# Substitutions in an antibody Fv against a tail component

Target, tail component: MKAKELYKILSSTKIPCAYMIHTEKVSPPFLIYRGSGANNFKSDDEVYYTDYGYTIEYYFKEKDEEKEEAIEKVLNQNKIIWEKSEDVYIDSEKLFLIYYTI

Starting Fv, numbered sequentially along each chain: VH: QVQLVQSGAEVKKPGSSVKVSCKASGGSFSTSIDSWVRQAPGQGLEYLGEVSPIIGMINYNKKFKGRVTITADKSTSTAYMELSSLRSEDTAVYYCARMPDIFKPPPLVKAYWGQGTMVTVSS VL: DVVMTQSPLSLPVTLGQPASISCRSSQSLLFGDGTTFLNWFQQRPGQSPRRLIYKGSNRASGVPDRFSGSGSGTDFTLKISRVEAEDVGVYYCMQHLENPFTFGQGTKLEIK

Structure prediction before any mutation:
């Protein structure tokens, strides 16, 4: 999956989204995603490799499970396998992060 | 002002590993991305990968699949690049660079570079 | 991989004269939000690279206004309006739209 395709998918959540960096100042909640090294995964006797991995970073000030569900829903609808992090607090910014590995 | 100081030059035998450090002083380490690039003698620049201190190794050049590991240690404000199974073509100057903090506006979009670390692979 | 092709590879220039360096990518670097994922770097002799231009046309902090970047899509140009002695070095374009990020071959700027 190309970065442009993922942009369309994530933008459908209506959460402000940028590839790599927002070019203007943006208030939480917002999304950033960037290319990651490809991850291998297995099923039985085969190893599957994807050339286009991403990390999706969701930054928020107030916990909003509906926005998390919206992100996960658009990933599921597009048949994207994802793993979700715990809530990570960034003290210097007084902000939370959840990142998804796809 | 951010400064990046890399570990010293290394001479390695083929088949061994090298681990280059990049210590940051000043700026925000935990919210910045540390990127690694190399330059073989007389050649151009080649991307290796990058790390977030929060997320871990977030990207790498698939050319180095299985050979490159990029890590960060928040407690020491230091990033590391380890390259294993060294070959003579891995002889290069290795640079770390710190990408802009994602929480800063675009006029602050600048990168800081370490001084480079020469790694020589010879028998 | 996205191939970045620079021309010329060697650029002798008289002090005070303009210089122009071209960079072509094998695919468009224009993203759907209008962002161009193209950087220019300068590497002076014996020094680490530094970023001159980001997003195709924006000067990085501390870069003199004699440097400018232009272009769109697949064709990009770095211009120096009046070359100074300190501008000697190798100039690289870099794309960071697609993994792996890739550099051009470099253009060596020399004073003749």
């Amino acid at each position: 999956m190309k970065a442009k395709e993922l942009y369309k998918i994530l933008s459908s959540t209506k959460i402000p989204c940028a590839y790599m960096i927002h070019t203007e100042k943006v208030s939480p909640p917002f999304l950033i995603y960037r290319g990651s090294g490809a991850n291998n995964f297995k099923s039985d006797d085969e190893v599957y490799y994807t050339d286009y991995g991403y990390t999706i970073e969701y930054y928020f000030k107030e916990k909003d499970e509906e926005k998390e569900e919206a992100i996960e829903k658009v990933l599921n609808q597009n048949k994207i396998i994802w793993e979700k992090s715990e809530d990570v607090y960034i003290d210097s910014e007084k902000l939370f992060l959840i990142y998804y590995t796809i | 002002q951010v400064q990046l100081v890399q570990s010293g030059a290394e001479v390695k035998k083929p088949g061994s590993s090298v681990k280059v450090s990049c210590k940051a002083s000043g700026g925000s380490f935990s919210t910045s991305i540390d990127s690694w690039v190399r330059q073989a003698p007389g050649q151009g620049l080649e991307y290796l990968g990058e790390v977030s201190p929060i997320i871990g190794m977030i990207n790498y050049n698939k050319k180095f699949k299985g050979r490159v590991t990029i890590t960060a240690d928040k407690s020491t404000s230091t990033a590391y690049m380890e390259l294993s199974s060294l070959r003579s073509e891995d002889t290069a100057v290795y640079y770390c660079a710190r990408m802009p903090d994602i929480f800063k506006p675009p006029p602050l979009v600048k990168a800081y570079w370490g001084q480079g670390t020469m790694v020589t692979v010879s028998s | 991989d996205v191939v970045m092709t620079q021309s010329p590879l060697s650029l002798p220039v008289t002090l005070g004269q303009p210089a122009s360096i071209s960079c072509r990518s094998s695919q468009s670097l224009l993203f759907g939000d209008g962002t161009t994922f193209l950087n220019w770097f300068q590497q002076r002799p014996g020094q680490s690279p530094r970023r001159l231009i980001y997003k195709g046309s924006n000067r990085a902090s501390g870069v003199p206004d004699r440097f400018s970047g232009s272009g769109s899509g697949t064709d990009f140009t770095l211009k120096i309006s009046r070359v100074e002695a300190e501008d000697v070095g190798v100039y690289y374009c870099m794309q960071h739209l697609e993994n792996p990020f890739t550099f051009g071959q470099g253009t060596k700027l020399e004073i003749k």

All structures and outcomes described here come from computation, and none has been measured.

## Step 1: light G32P

Proline replaces light Gly32, a CDR-L1 residue with no consistent target contact. The predicted effect is positive, and this variant becomes the parent, the design on which further substitutions are made. Light Pro32 rests against target Lys4 and Tyr7, although the backbone of light Leu30 loses its hydrogen bond to that lysine. The ring probably adds nonpolar surface while stiffening the loop.

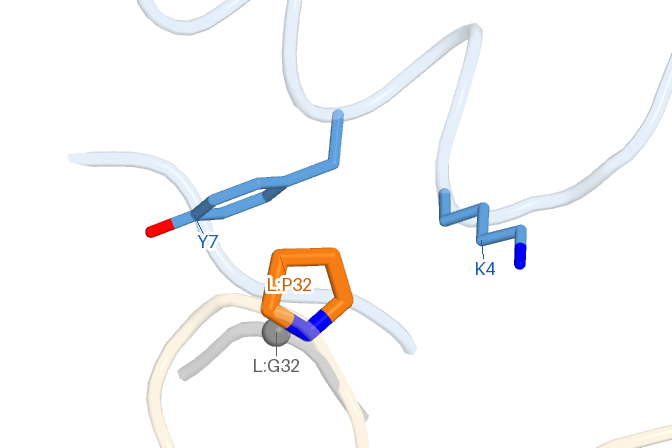
Light G32P beside target Lys4 and Tyr7, with the old residue in gray, the new one in orange and the target residues in blue. In every panel, a dashed line is a polar contact in that particular model; only those that persist from model to model count as bonds in the text.

## Step 2: light N99Y

Light Asn99 in CDR-L3, which contacts target Tyr52, becomes tyrosine. The substitution is predicted to be beneficial and is kept. The new ring lies against target Met20 and Gly35, while heavy Asn59 gains a hydrogen bond to that glycine's backbone. A broad aromatic face plausibly covers methionine and exposed backbone better than a small amide can.

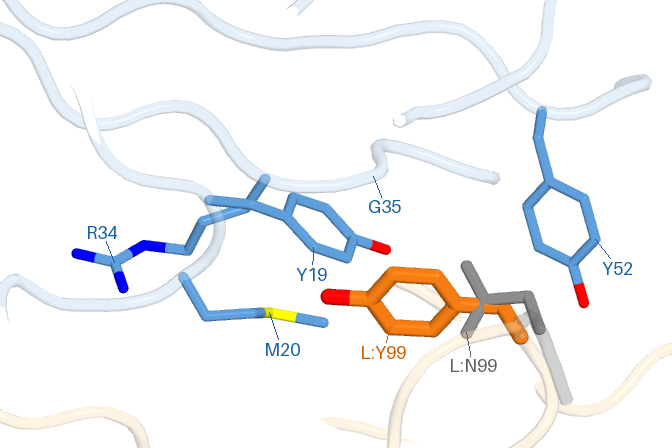
Light N99Y with target Met20, Gly35 and Tyr52.

## Step 3: light F31S + L97A

Light Phe31 contacts target Ala3, Lys4, Tyr7 and Tyr19. Light Leu97 also touches target Tyr19 and hydrogen-bonds to it through the backbone. Shrinking them to serine and alanine is expected to reduce affinity sharply, so the parent stays. The serine only grazes target Tyr19, and the alanine retains just the hydrogen bond. Lost hydrophobic contact is the likely cause, though the pair does not reveal each substitution's share.

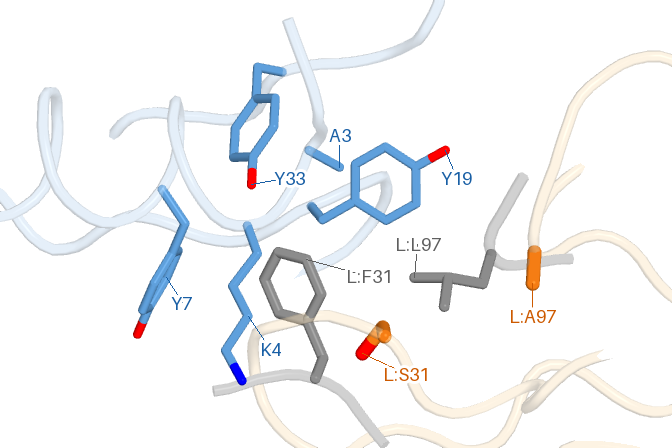
Light F31S + L97A with target Ala3, Lys4, Tyr7 and Tyr19.

## Step 4: heavy S28K + N59S

Heavy Ser28, at the fringe of target Ser92 and Glu93, becomes lysine. Heavy Asn59, which hydrogen-bonds to target Gly35 and touches Ser36, becomes serine. The pair is predicted to be neutral and is not kept. The lysine forms a salt bridge with target Glu93, and the serine preserves the hydrogen bond. The bridge may merely repay the cost of removing water from its charges, or the substitutions may offset each other.

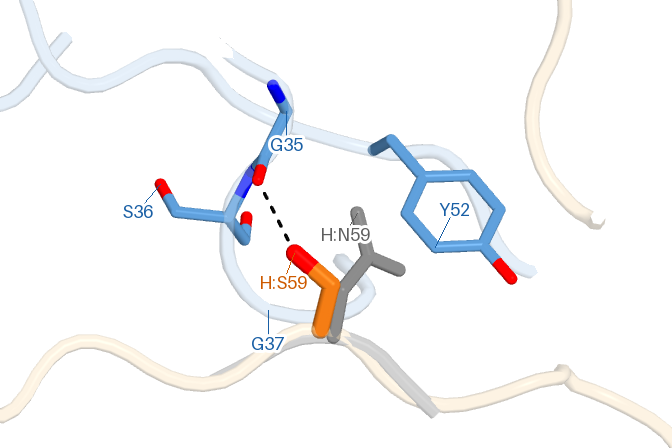
Heavy N59S with target Gly35, Ser36 and Gly37.

## Step 5: heavy I55V + light P32W

Valine replaces heavy Ile55, which meets target Thr55, Glu57 and Tyr99, and tryptophan replaces light Pro32 beside target Lys4 and Tyr7. The variant comes out far behind in the prediction and is dropped. Both positions keep their partners, and the tryptophan also reaches target Lys8, so the contacts do not explain the result. Losing proline's rigidity is one possibility, but neither substitution is tested alone.

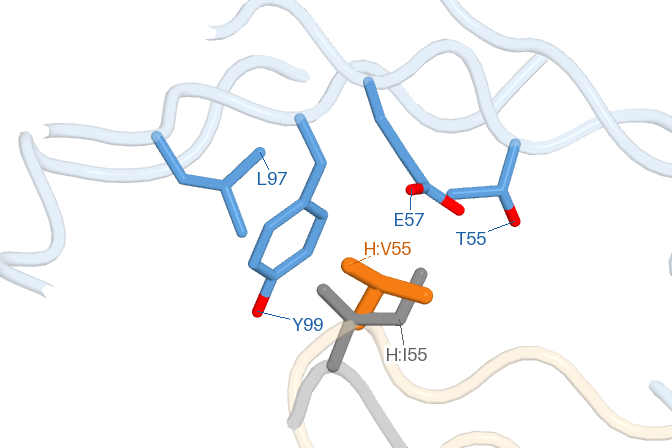
Heavy I55V with target Thr55, Glu57 and Tyr99.

## Step 6: heavy I54L

Heavy Ile54 in CDR-H2, in contact with target Ile90 and Leu97, becomes leucine. Predicted affinity is essentially unchanged, and the parent is retained. Leucine meets the same residues, suggesting that this hydrophobic patch accepts either branching pattern.

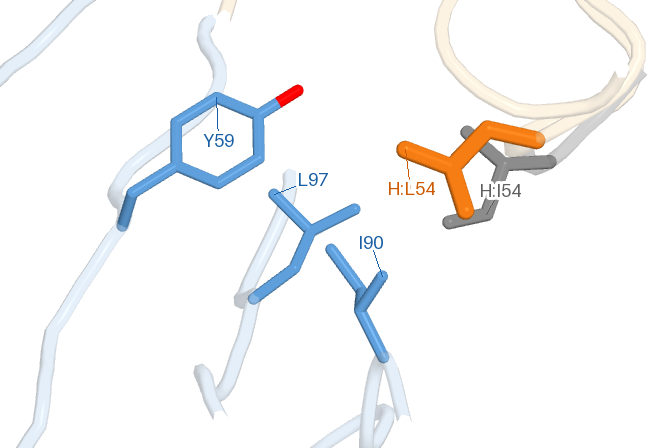
Heavy I54L with target Tyr59, Ile90 and Leu97.

## Step 7: light D33T

Threonine replaces light Asp33, which lies against target Tyr7. The predicted effect is negative, so aspartate stays. Threonine still touches the tyrosine, leaving no clear explanation in the contacts. Aspartate's charge may suit this lysine-bearing helix, or its shape may suit the turn of CDR-L1.

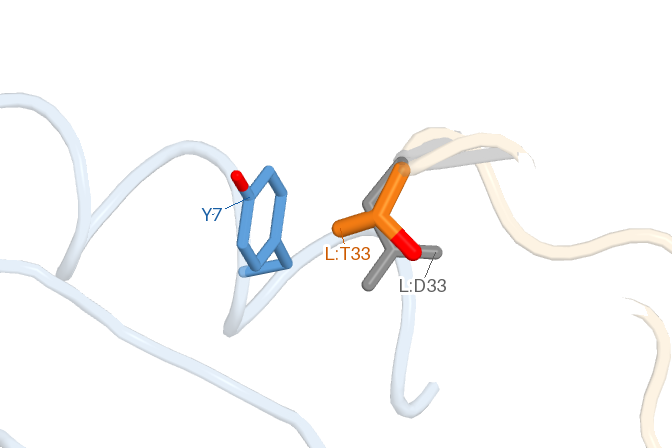
Light D33T beside target Tyr7.

## Step 8: heavy N59D + light F37E

Acidic residues replace heavy Asn59, the partner of target Gly35 and Ser36, and light Phe37, which covers target Tyr19 and Met20. The pair is predicted to be strongly deleterious and is discarded. Heavy Asp59 loses the hydrogen bond to target Gly35, while light Glu37 keeps target Tyr19 but loses Met20. Either could be costly, since aspartate lacks asparagine's hydrogen-bond donor and glutamate brings charge to a largely nonpolar patch.

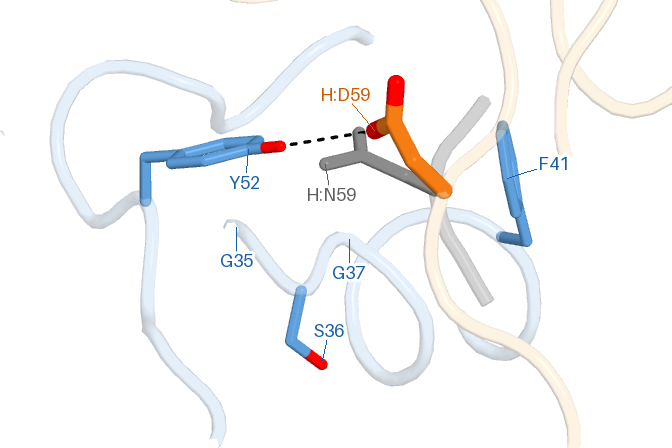
Heavy N59D with target Gly35, Ser36, Gly37 and Tyr52.

## Step 9: heavy I58W + P105Y

Heavy Ile58 and Pro105, which only brush target Gly37 and Lys25 respectively, become tryptophan and tyrosine. The variant comes out level in the prediction and is not adopted. Heavy Trp58 contacts target Gly37 and makes backbone hydrogen bonds with it and Ser36, while heavy Tyr105 skims target Ile21. Losses elsewhere may cancel these gains, as heavy Ile54 leaves target Ile90 and heavy Ile102 leaves target Tyr59.

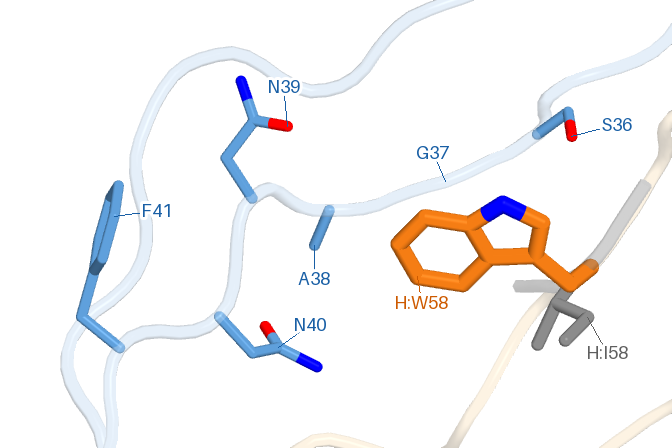
Heavy I58W with target Ser36, Gly37 and Ala38.

## Step 10: light P32D

Light Pro32, resting against target Lys4 and Tyr7, becomes aspartate. This is expected to reduce affinity, and proline is retained. Aspartate keeps both neighbors and even forms a salt bridge with the lysine. Because proline outranks both glycine and aspartate, its compact, rigid ring seems more useful here than flexibility or complementary charge.

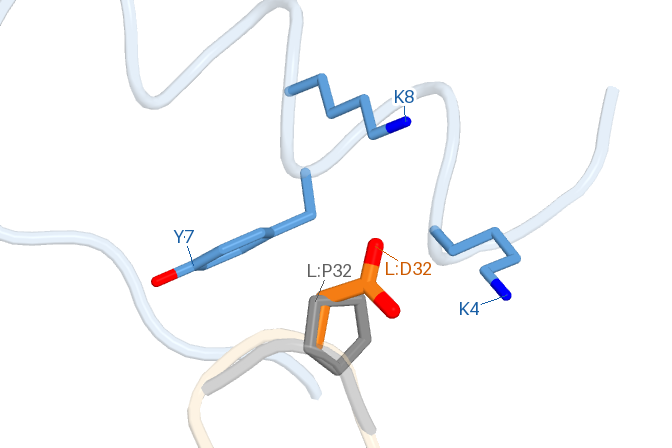
Light P32D with target Lys4, Tyr7 and Lys8.

## Step 11: light F31L

Leucine replaces light Phe31, whose ring spans target Ala3, Lys4, Tyr7 and Tyr19. The predicted effect is strongly negative, and the parent stands. Leucine reaches target Lys4 and Tyr7 but loses Ala3 and Tyr19. Hydrophobicity alone therefore appears insufficient: bridging the helix and the neighboring strand probably takes a large, flat ring, a reading consistent with step 3.

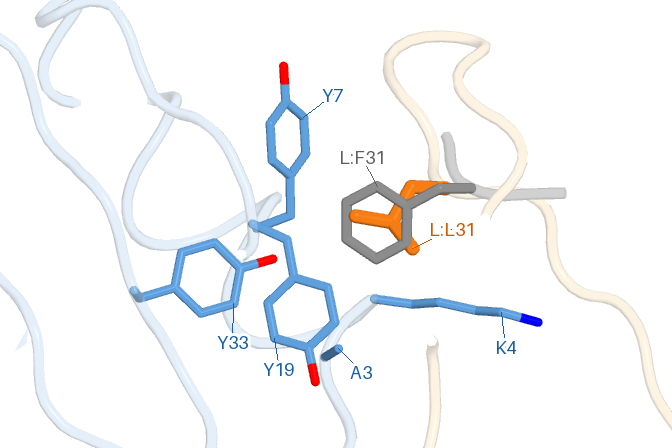
Light F31L with target Ala3, Lys4, Tyr7 and Tyr19.

## Step 12: light E98Q

Light Glu98 in CDR-L3, in marginal contact with target Lys2, becomes glutamine. The variant comes out behind in the prediction and is set aside. Glutamine has no lasting contact with the target. Since the side chains are similar in size, the difference may reflect a lost electrostatic attraction to the lysine, which needs no close packing.

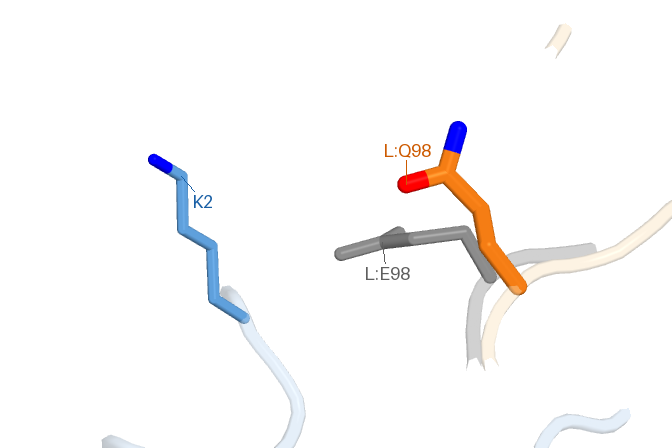
Light E98Q with target Lys2.

## Step 13: heavy I54Y + G56I

Tyrosine replaces heavy Ile54, which meets target Ile90 and Leu97, and isoleucine replaces heavy Gly56, which has no regular partner. Together they are predicted to be deleterious, and neither is kept. The tyrosine trades target Leu97 for Val88, the new isoleucine reaches target Glu57 and Tyr99, and heavy Ile55 loses target Thr55. Added bulk or the loss of glycine's flexibility may disturb how CDR-H2 sits.

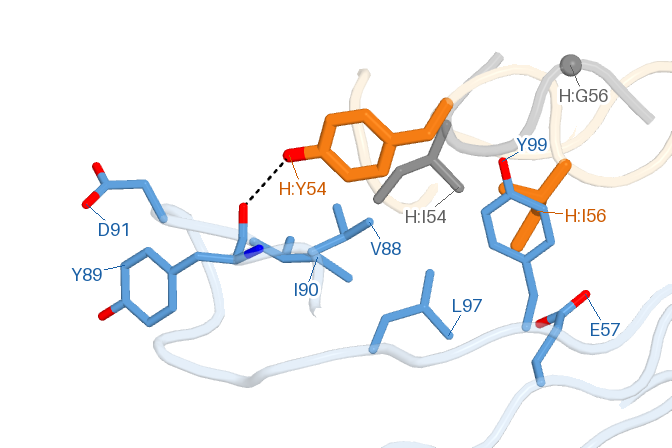
Heavy I54Y + G56I with target Glu57, Val88, Ile90, Leu97 and Tyr99.

## Step 14: heavy S52L + P100Y

Heavy Ser52, with no persistent target contact, becomes leucine, and heavy Pro100, which grazes target Ile21, becomes tyrosine. The pair is expected to enhance affinity and gives the new parent. The tyrosine settles against target Ile21, while the leucine lightly touches target Arg34, Glu57 and Tyr59. Nearby, heavy Ile102 gains target Phe30 and heavy Phe103 gains target Ile90, though some other heavy-chain contacts lapse. Better seating of CDR-H3 is a plausible cause, but the credit belongs to the pair.

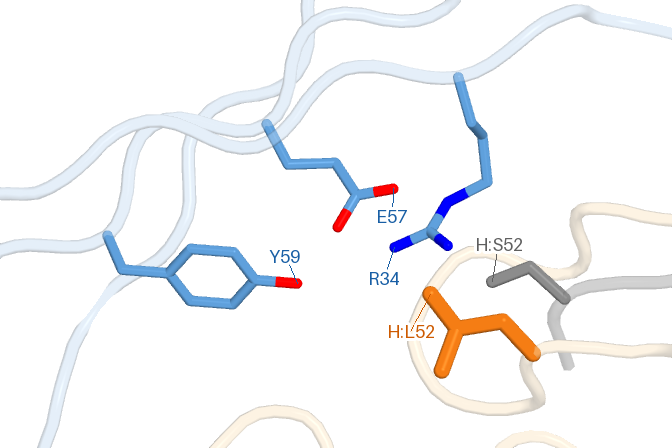
Heavy S52L with target Arg34, Glu57 and Tyr59.

## Step 15: light F37Y + Y99R

Light Phe37, against target Tyr19 and Met20, becomes tyrosine, and light Tyr99, against target Met20 and Gly35, becomes arginine. The predicted effect is negative, leaving the parent in place. The new tyrosine and arginine hydrogen-bond to the backbones of target Tyr19 and Gly35 respectively, but the arginine does not cover Met20. These polar bonds may fail to compensate for lost aromatic contact, although the substitutions' effects cannot be separated.

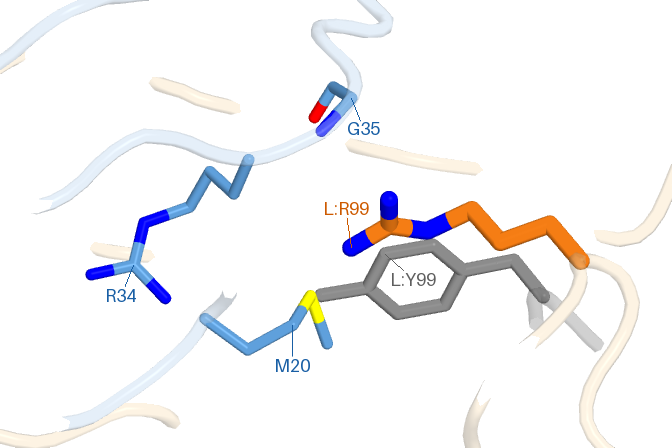
Light Y99R with target Met20, Arg34 and Gly35.

## Step 16: heavy I54L

In the current parent, heavy Ile54 contacts target Val88, Ile90 and Leu97. Replacing it with leucine is again predicted to be neutral, and isoleucine stays. Leucine exchanges target Val88 for Tyr59 and keeps the other partners. As in step 6, an aliphatic side chain of this size appears sufficient.

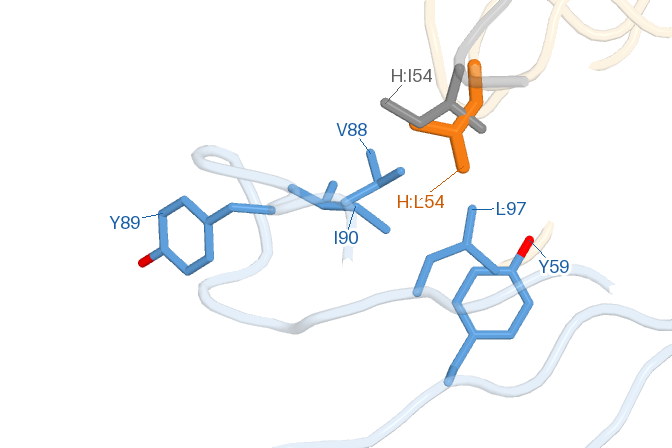
Heavy I54L with target Tyr59, Val88, Ile90 and Leu97.

## Step 17: heavy M57N

Asparagine replaces heavy Met57, which lies along target Arg34 and Thr55. Little change in affinity is expected, and the substitution is not carried forward. Asparagine touches those residues only faintly, but heavy Ile58 gains a backbone hydrogen bond with target Gly37. Either methionine contributes little or the neighboring adjustments make up for it.

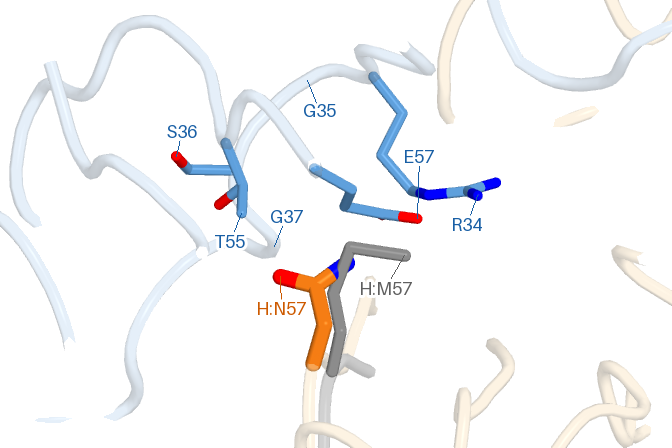
Heavy M57N with target Arg34, Gly37 and Thr55.

## Step 18: heavy F103L

Heavy Phe103 in CDR-H3, which contacts target Phe30, Tyr59, Ile90, Glu93 and Leu95, becomes leucine. The predicted effect is neutral, so the parent remains. Leucine gives up target Tyr59 and Ile90 but holds the rest. In contrast to light position 31, this site seems to accept a hydrophobic side chain without a ring.

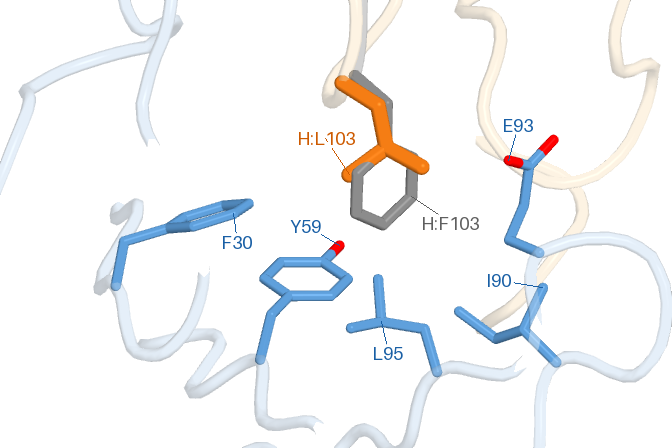
Heavy F103L with target Phe30, Tyr59, Ile90, Glu93 and Leu95.

## Light G32P + N99Y with heavy S52L + P100Y

The best design overall carries the substitutions of steps 1, 2 and 14, and comes out far ahead of the starting Fv in the prediction.

Final Fv: VH: QVQLVQSGAEVKKPGSSVKVSCKASGGSFSTSIDSWVRQAPGQGLEYLGEVLPIIGMINYNKKFKGRVTITADKSTSTAYMELSSLRSEDTAVYYCARMYDIFKPPPLVKAYWGQGTMVTVSS VL: DVVMTQSPLSLPVTLGQPASISCRSSQSLLFPDGTTFLNWFQQRPGQSPRRLIYKGSNRASGVPDRFSGSGSGTDFTLKISRVEAEDVGVYYCMQHLEYPFTFGQGTKLEIK

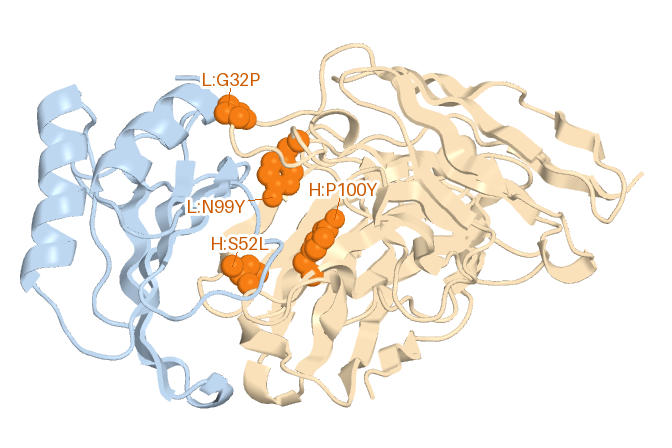
The final complex, with the target in pale blue, the Fv in pale orange and the side chains that differ from the start as orange spheres.

## What this target wants from a binder

Around target Lys4, Tyr7, Tyr19 and Met20, the predictions favor an aromatic light-chain surface. The clearest case is phenylalanine at light 31, supported by a rigid proline at light 32 and tyrosine at light 99. Light Phe37 and Leu97 belong to the same patch, although they are varied only in pairs. At light 33 and 98, acidic residues are preferred to the uncharged alternatives tried.

Across target Phe30, Ile32, Tyr59, Ile90, Leu95 and Leu97, the modelled interface rests on hydrophobic heavy Ile54, Ile55, Ile102 and Phe103. Leucine serves about as well at heavy 54 or 103, and heavy 57 tolerates asparagine. Heavy Leu52 and Tyr100 are favored together, with the tyrosine against target Ile21. Heavy 59 appears to suit a small hydrogen-bond donor facing the backbone of target Gly35.

The predictions argue against shrinking light Phe31, replacing light Pro32, making heavy 59 and light 37 acidic together, enlarging heavy 54 and 56 together, or pairing tyrosine at light 37 with arginine at light 99. They favor preserving well-fitted nonpolar contact over trading it for an extra salt bridge or hydrogen bond.